# Side-chain changes in a minibinder against endoribonuclease HigB

The target is endoribonuclease HigB.

Target sequence: MLRGAQHAMVRSMITSIRHRGLKQFFESGSKKGIQAGHENRLRLMLAALDTSTNIDDMDVPGYRLHPLKGKLNGRWSISVSGNWRLTFKFTDGNVQLLDYEDYH

Starting binder sequence: MKYQMKAFENLLGVFEAGIRDNQEFKRELASLKQAYKELKASTSMSAAQKLARLRELLKRALQNVKAMRRYNERERRRLGLQ

Every structure and binding outcome here is a computed prediction, and nothing has been measured.

## R69->H

With R69->H in helix 3 of the starting binder, predicted binding is essentially unchanged. The arginine lies against target P61 and hydrogen bonds to its backbone, while histidine keeps only the packing. Binder R70 also loses its salt bridge to target D59, and binder L58 gains contact with target A47. Either these polar links matter little or the new packing offsets them. The starting design remains the baseline.

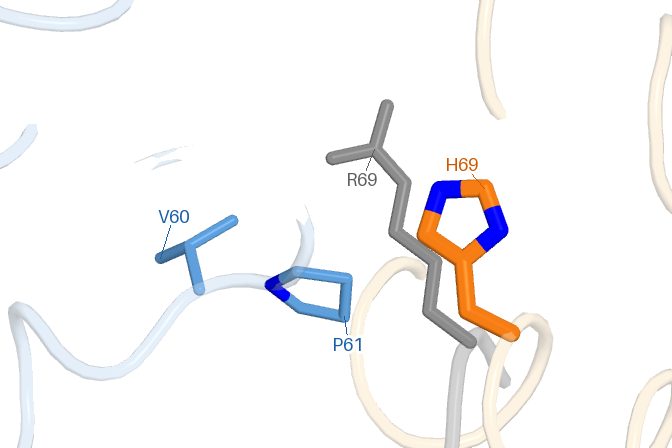
R69->H near target V60 and P61, with the old side chain gray, the new one orange and target residues blue. These views use one predicted model apiece and draw its polar contacts as dashes; the description keeps to bonds found in a majority of the models.

## Q63->D

The calculation is indifferent to Q63->D in helix 3, so Q63 stays. The glutamine hydrogen bonds to target D57. Aspartate would put a negative charge near that carboxylate, but the variant has no reliable pose, so its contacts cannot explain the tie.

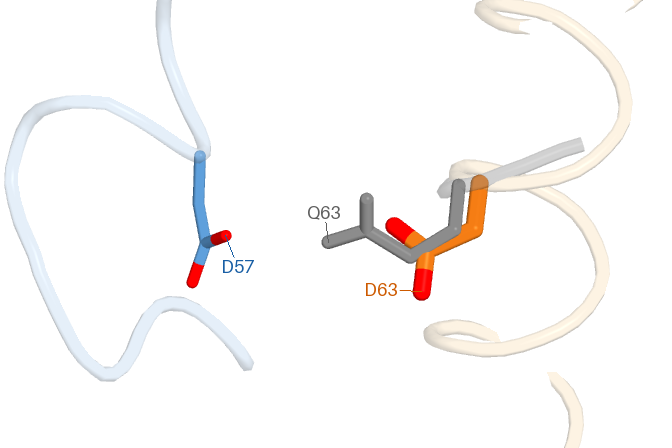
Q63->D beside target D57.

## Y3->F

Y3->F, in helix 1, is predicted to bind far better. Tyrosine rests against target F26, R43 and L46 and hydrogen bonds to the R43 backbone. Phenylalanine gives up that bond, keeps the packing and also reaches target F25. Farther away, binder R70 and E73 settle against target P61, although binder R69 approaches the like-charged target R41.

A plausible reading is that this largely hydrophobic patch suits a bare ring, since burying a hydroxyl can cost more than its hydrogen bond repays. This variant becomes the baseline.

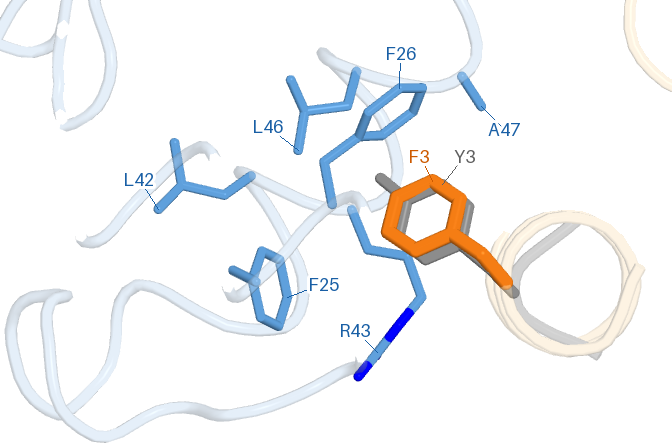
Y3->F among target F25, F26, R43 and L46.

## K66->R

The modelled interface deteriorates sharply with K66->R in helix 3. Lysine hydrogen bonds to the backbone of target D56 and lies along D59 and V60, whereas arginine shifts both its bonding and its packing to target D57. Binder K59 loses its links to target T53 and D57, and binder R55 comes off target T51. The charge is the same, but the broader guanidinium group seems to disrupt the neighboring polar network. K66 is retained.

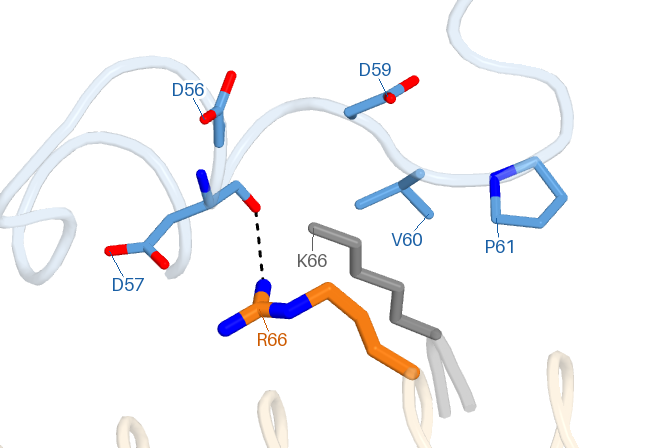
K66->R with target D56, D57, D59 and V60.

## R55->V

R55->V, also in helix 3, is strongly disfavored by the calculation. Arginine forms a salt bridge with target D50, hydrogen bonds to the backbones of target S12 and D50, and leans on D50 and T51. Valine only grazes target R11 and T51, probably because it is too short, and it has no charge to offer.

Binder K59 trades its bonds to target T53 and D57 for contact with T51, binder F3 loses target F25, and binder K6 nears the positive target R43. The baseline keeps R55.

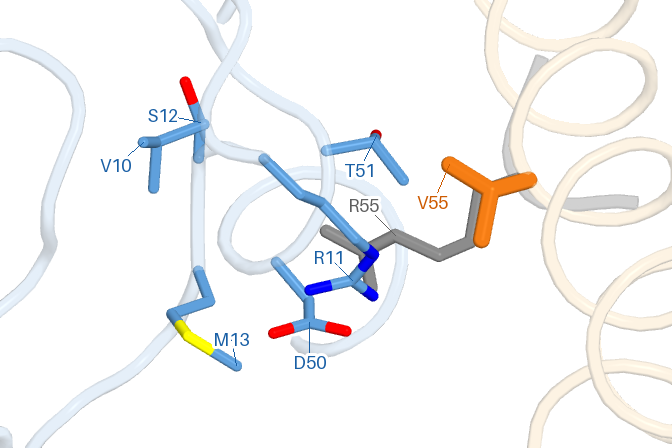
R55->V with target R11, S12, D50 and T51.

## E73->D

Shortening an acid in helix 3 with E73->D leaves predicted binding about level. Glutamate sits against target P61, while aspartate, one methylene shorter, hardly reaches it. That contact therefore appears to contribute little, and the change is not carried forward.

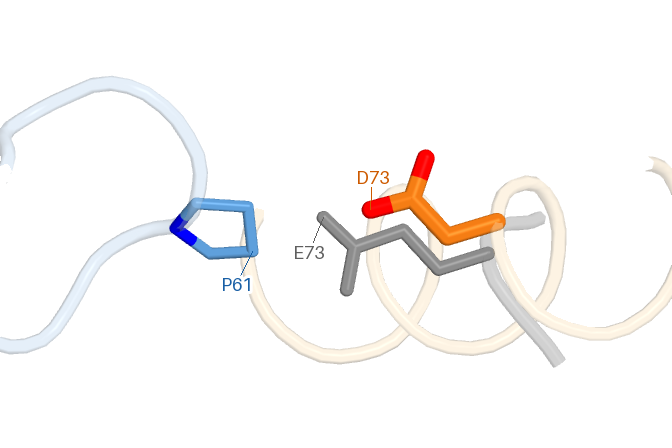
E73->D next to target P61.

## L58->Y

The helix 3 variant L58->Y is superior by the score. Leucine only brushes target A47 and T51. Tyrosine covers A47, A48 and T51 and hydrogen bonds to the backbone of target L44. The small alanines probably leave room for a ring, with the backbone supplying a partner for the hydroxyl.

Other contacts shift too. Binder L62 gains target V60, and binder K66 moves from target D59 to P61, which binder R70 leaves. Binder R69 draws away from target R41, while binder K6 approaches target R43. The new baseline carries both F3 and Y58.

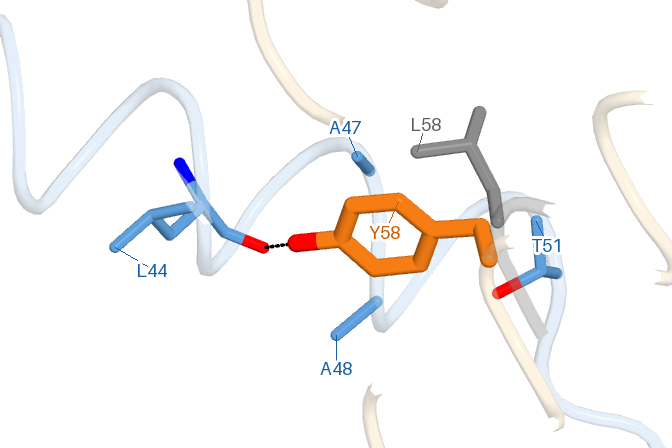
L58->Y against target L44, A47, A48 and T51.

## F3->L

Predicted binding is greatly reduced by F3->L. The baseline ring contacts target F25, F26, R43 and L46, but the leucine variant cannot be placed with confidence. Hydrophobicity alone seems insufficient here, and the size and flat face of the ring may matter. F3 stays.

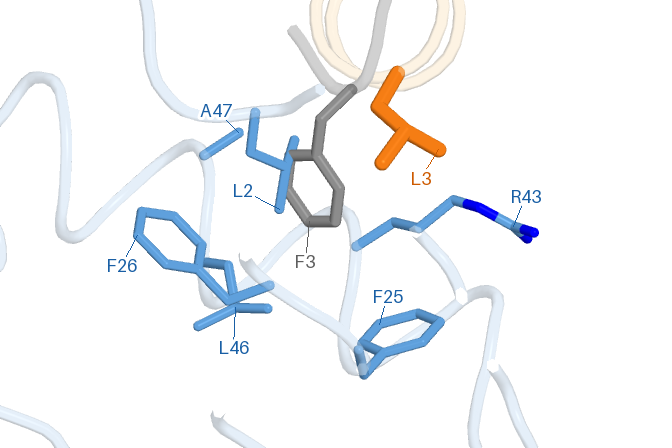
F3->L with target F25, F26, R43 and L46.

## Q4->K

Q4->K in helix 1 is far inferior by the score. In the current baseline, glutamine hydrogen bonds to target D50, whereas lysine finds no lasting partner. The salt bridges from binder R55 to target D50 and from binder K59 to target D57 disappear, as does the contact of binder L62 with target A48. An extra positive charge may unsettle the arrangement around D50, so Q4 is kept.

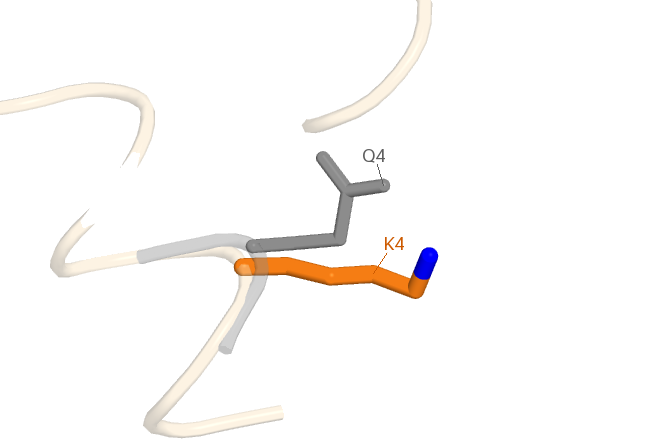
Q4->K, with the old binder laid onto the new pose and no target residue close enough to draw.

## M1->D

At the binder's N-terminal loop, M1->D makes no appreciable difference to predicted binding. Neither residue holds a steady contact with the target, which fits a position outside the interface. The baseline is unaltered.

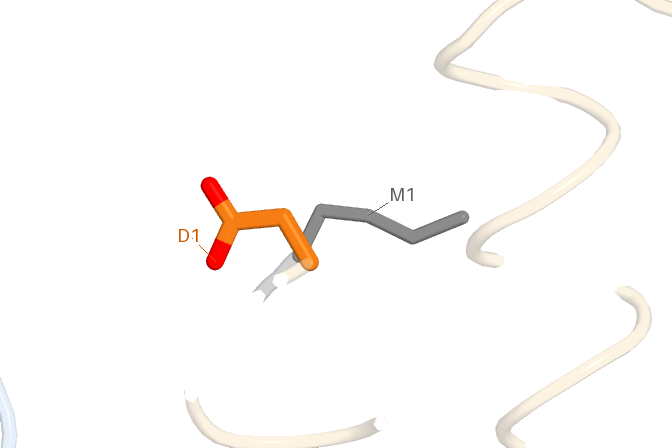
M1->D, with no target residue near enough to show.

## L11->V

With L11->V in helix 1, the binder is predicted to bind much worse. Leucine makes a hydrophobic contact with target L44, and the valine variant gives no trustworthy pose to compare. Valine is one carbon smaller and less comfortable in a helix, so lost reach or a weaker helix could be responsible. L11 remains.

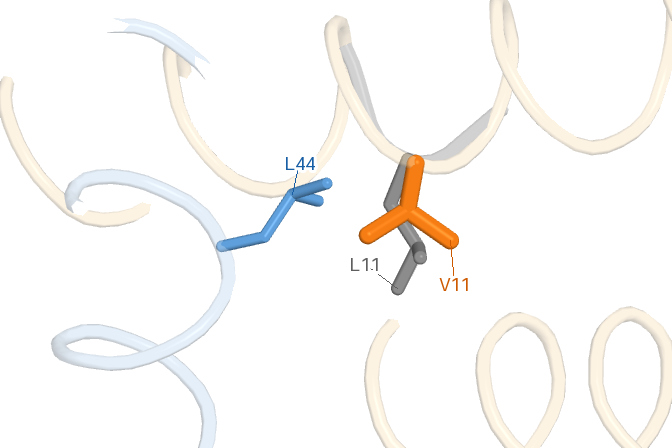
L11->V opposite target L44.

## M1->W

The calculation heavily disfavors M1->W. Like methionine, tryptophan makes no persistent target contact, and the only bond lost is between binder R70 and the backbone of target D59. Since aspartate is tolerated here, bulk may be the problem, but the contacts do not explain so large a drop. The baseline keeps M1.

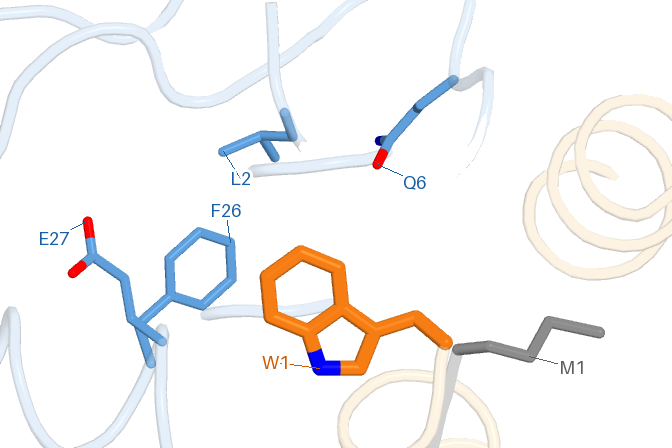
M1->W with target L2, Q6, F26 and E27.

## F3->Q

F3->Q reduces predicted binding severely and is not adopted. No dependable pose emerges to show what replaces the ring's packing on target F25, F26, R43 and L46. A flexible, polar amide is presumably a poor match for these aromatic and aliphatic surfaces.

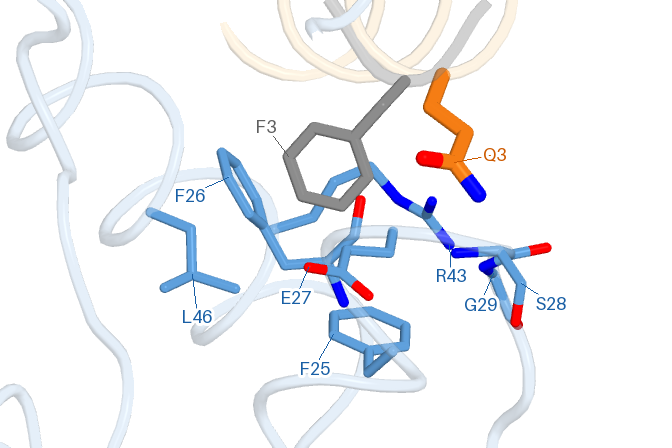
F3->Q, with the variant laid onto the earlier design's pose near target F25, F26, R43 and L46.

## L11->I

L11->I is neither favored nor disfavored by the calculation. Isoleucine preserves the contact with target L44, and binder Y58 now rests on that residue too. Isoleucine is beta-branched like valine, which suggests that valine's trouble is its smaller size more than its branching. With no clear gain, L11 stays.

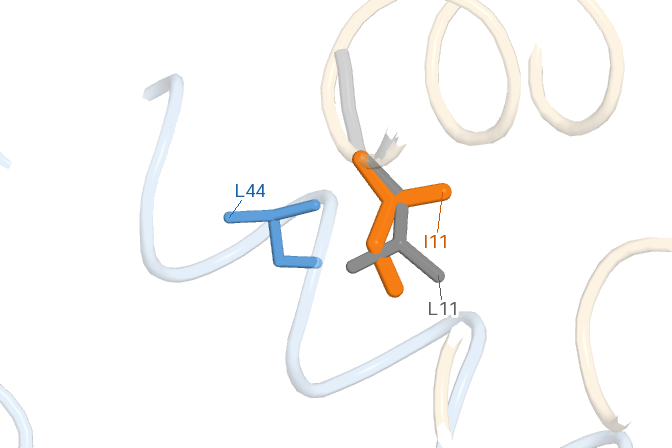
L11->I beside target L44.

## R55->Y

The R55->Y variant is predicted to bind far worse. Baseline arginine pairs with the charge of target D50, bonds to its backbone and lies against D50 and T51. The tyrosine variant's placement is uncertain. As both a small and a large neutral residue do badly, arginine's charge and hydrogen bonding probably matter, and it is retained.

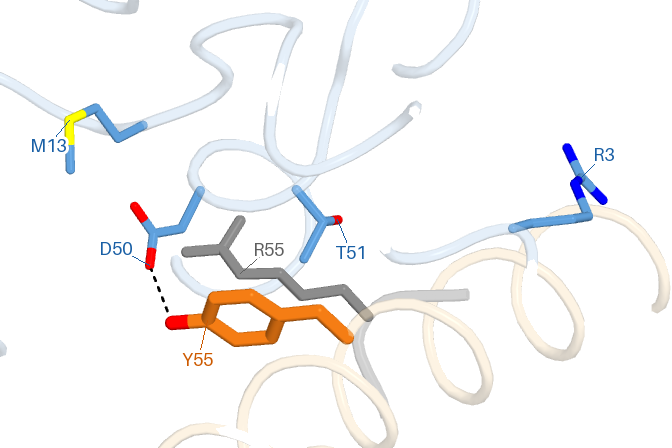
R55->Y near target M13, D50 and T51.

## L51->M

Predicted binding holds steady with L51->M in helix 3. Neither side chain engages the target consistently, so exchanging one hydrophobic residue for another apparently has little to act on. The baseline keeps L51.

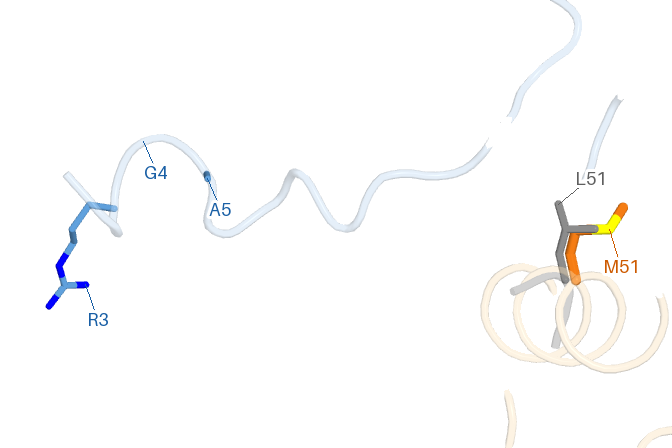
L51->M with target R3, G4 and A5.

## F3->D

By the score, F3->D is much inferior, and F3 is kept. The model offers no convincing pose for this variant. Aspartate might look like a partner for target R43, but it removes the ring that also meets target F25, F26 and L46, and a charge among those residues is likely to be costly.

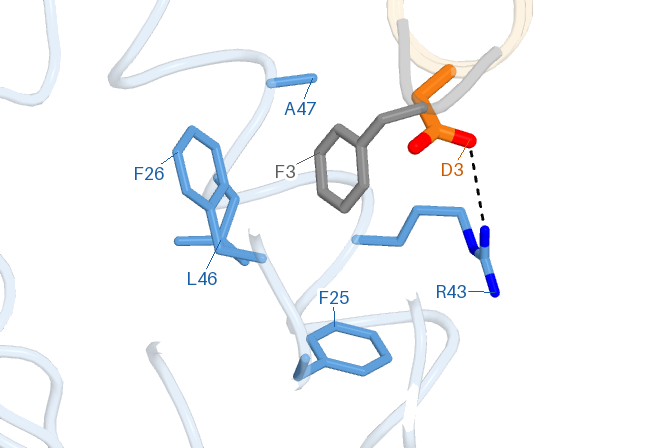
F3->D among target F25, F26, R43 and L46.

## The final design

The best design of the series carries Y3->F and L58->Y. It is predicted to bind far better than the start, and its interface is modelled with confidence.

Final binder sequence: MKFQMKAFENLLGVFEAGIRDNQEFKRELASLKQAYKELKASTSMSAAQKLARLRELYKRALQNVKAMRRYNERERRRLGLQ

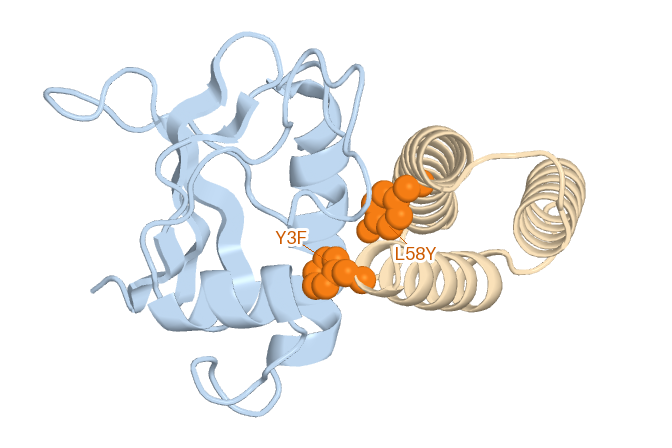
The whole final complex, with the target pale blue, the binder pale orange and the side chains changed by Y3->F and L58->Y as orange spheres.

## What HigB wants from a binder

On helix 1, the predictions favor phenylalanine at position 3, against target F25, F26, R43 and L46. Position 11 does best with leucine or isoleucine to reach target L44. On helix 3, tyrosine is preferred to leucine at position 58, where it covers target A47, A48 and T51 and bonds to the L44 backbone.

The favored polar contacts center on the target's acids. Binder Q4 and R55 meet target D50, binder K59 meets target T53 and D57, and binder K66 bonds to the backbone of target D56. K59 is never varied, so its role is inferred from contacts alone. Binder positions 51, 63, 69 and 73 each tolerate the one change tried.

The calculations argue against a hydroxyl or a non-aromatic residue at position 3, lysine at 4, valine at 11, valine or tyrosine at 55, arginine at 66 and tryptophan at 1. Even changes that preserve charge or hydrophobicity can sharply reduce predicted binding, so side-chain length and shape deserve as much attention as chemical class.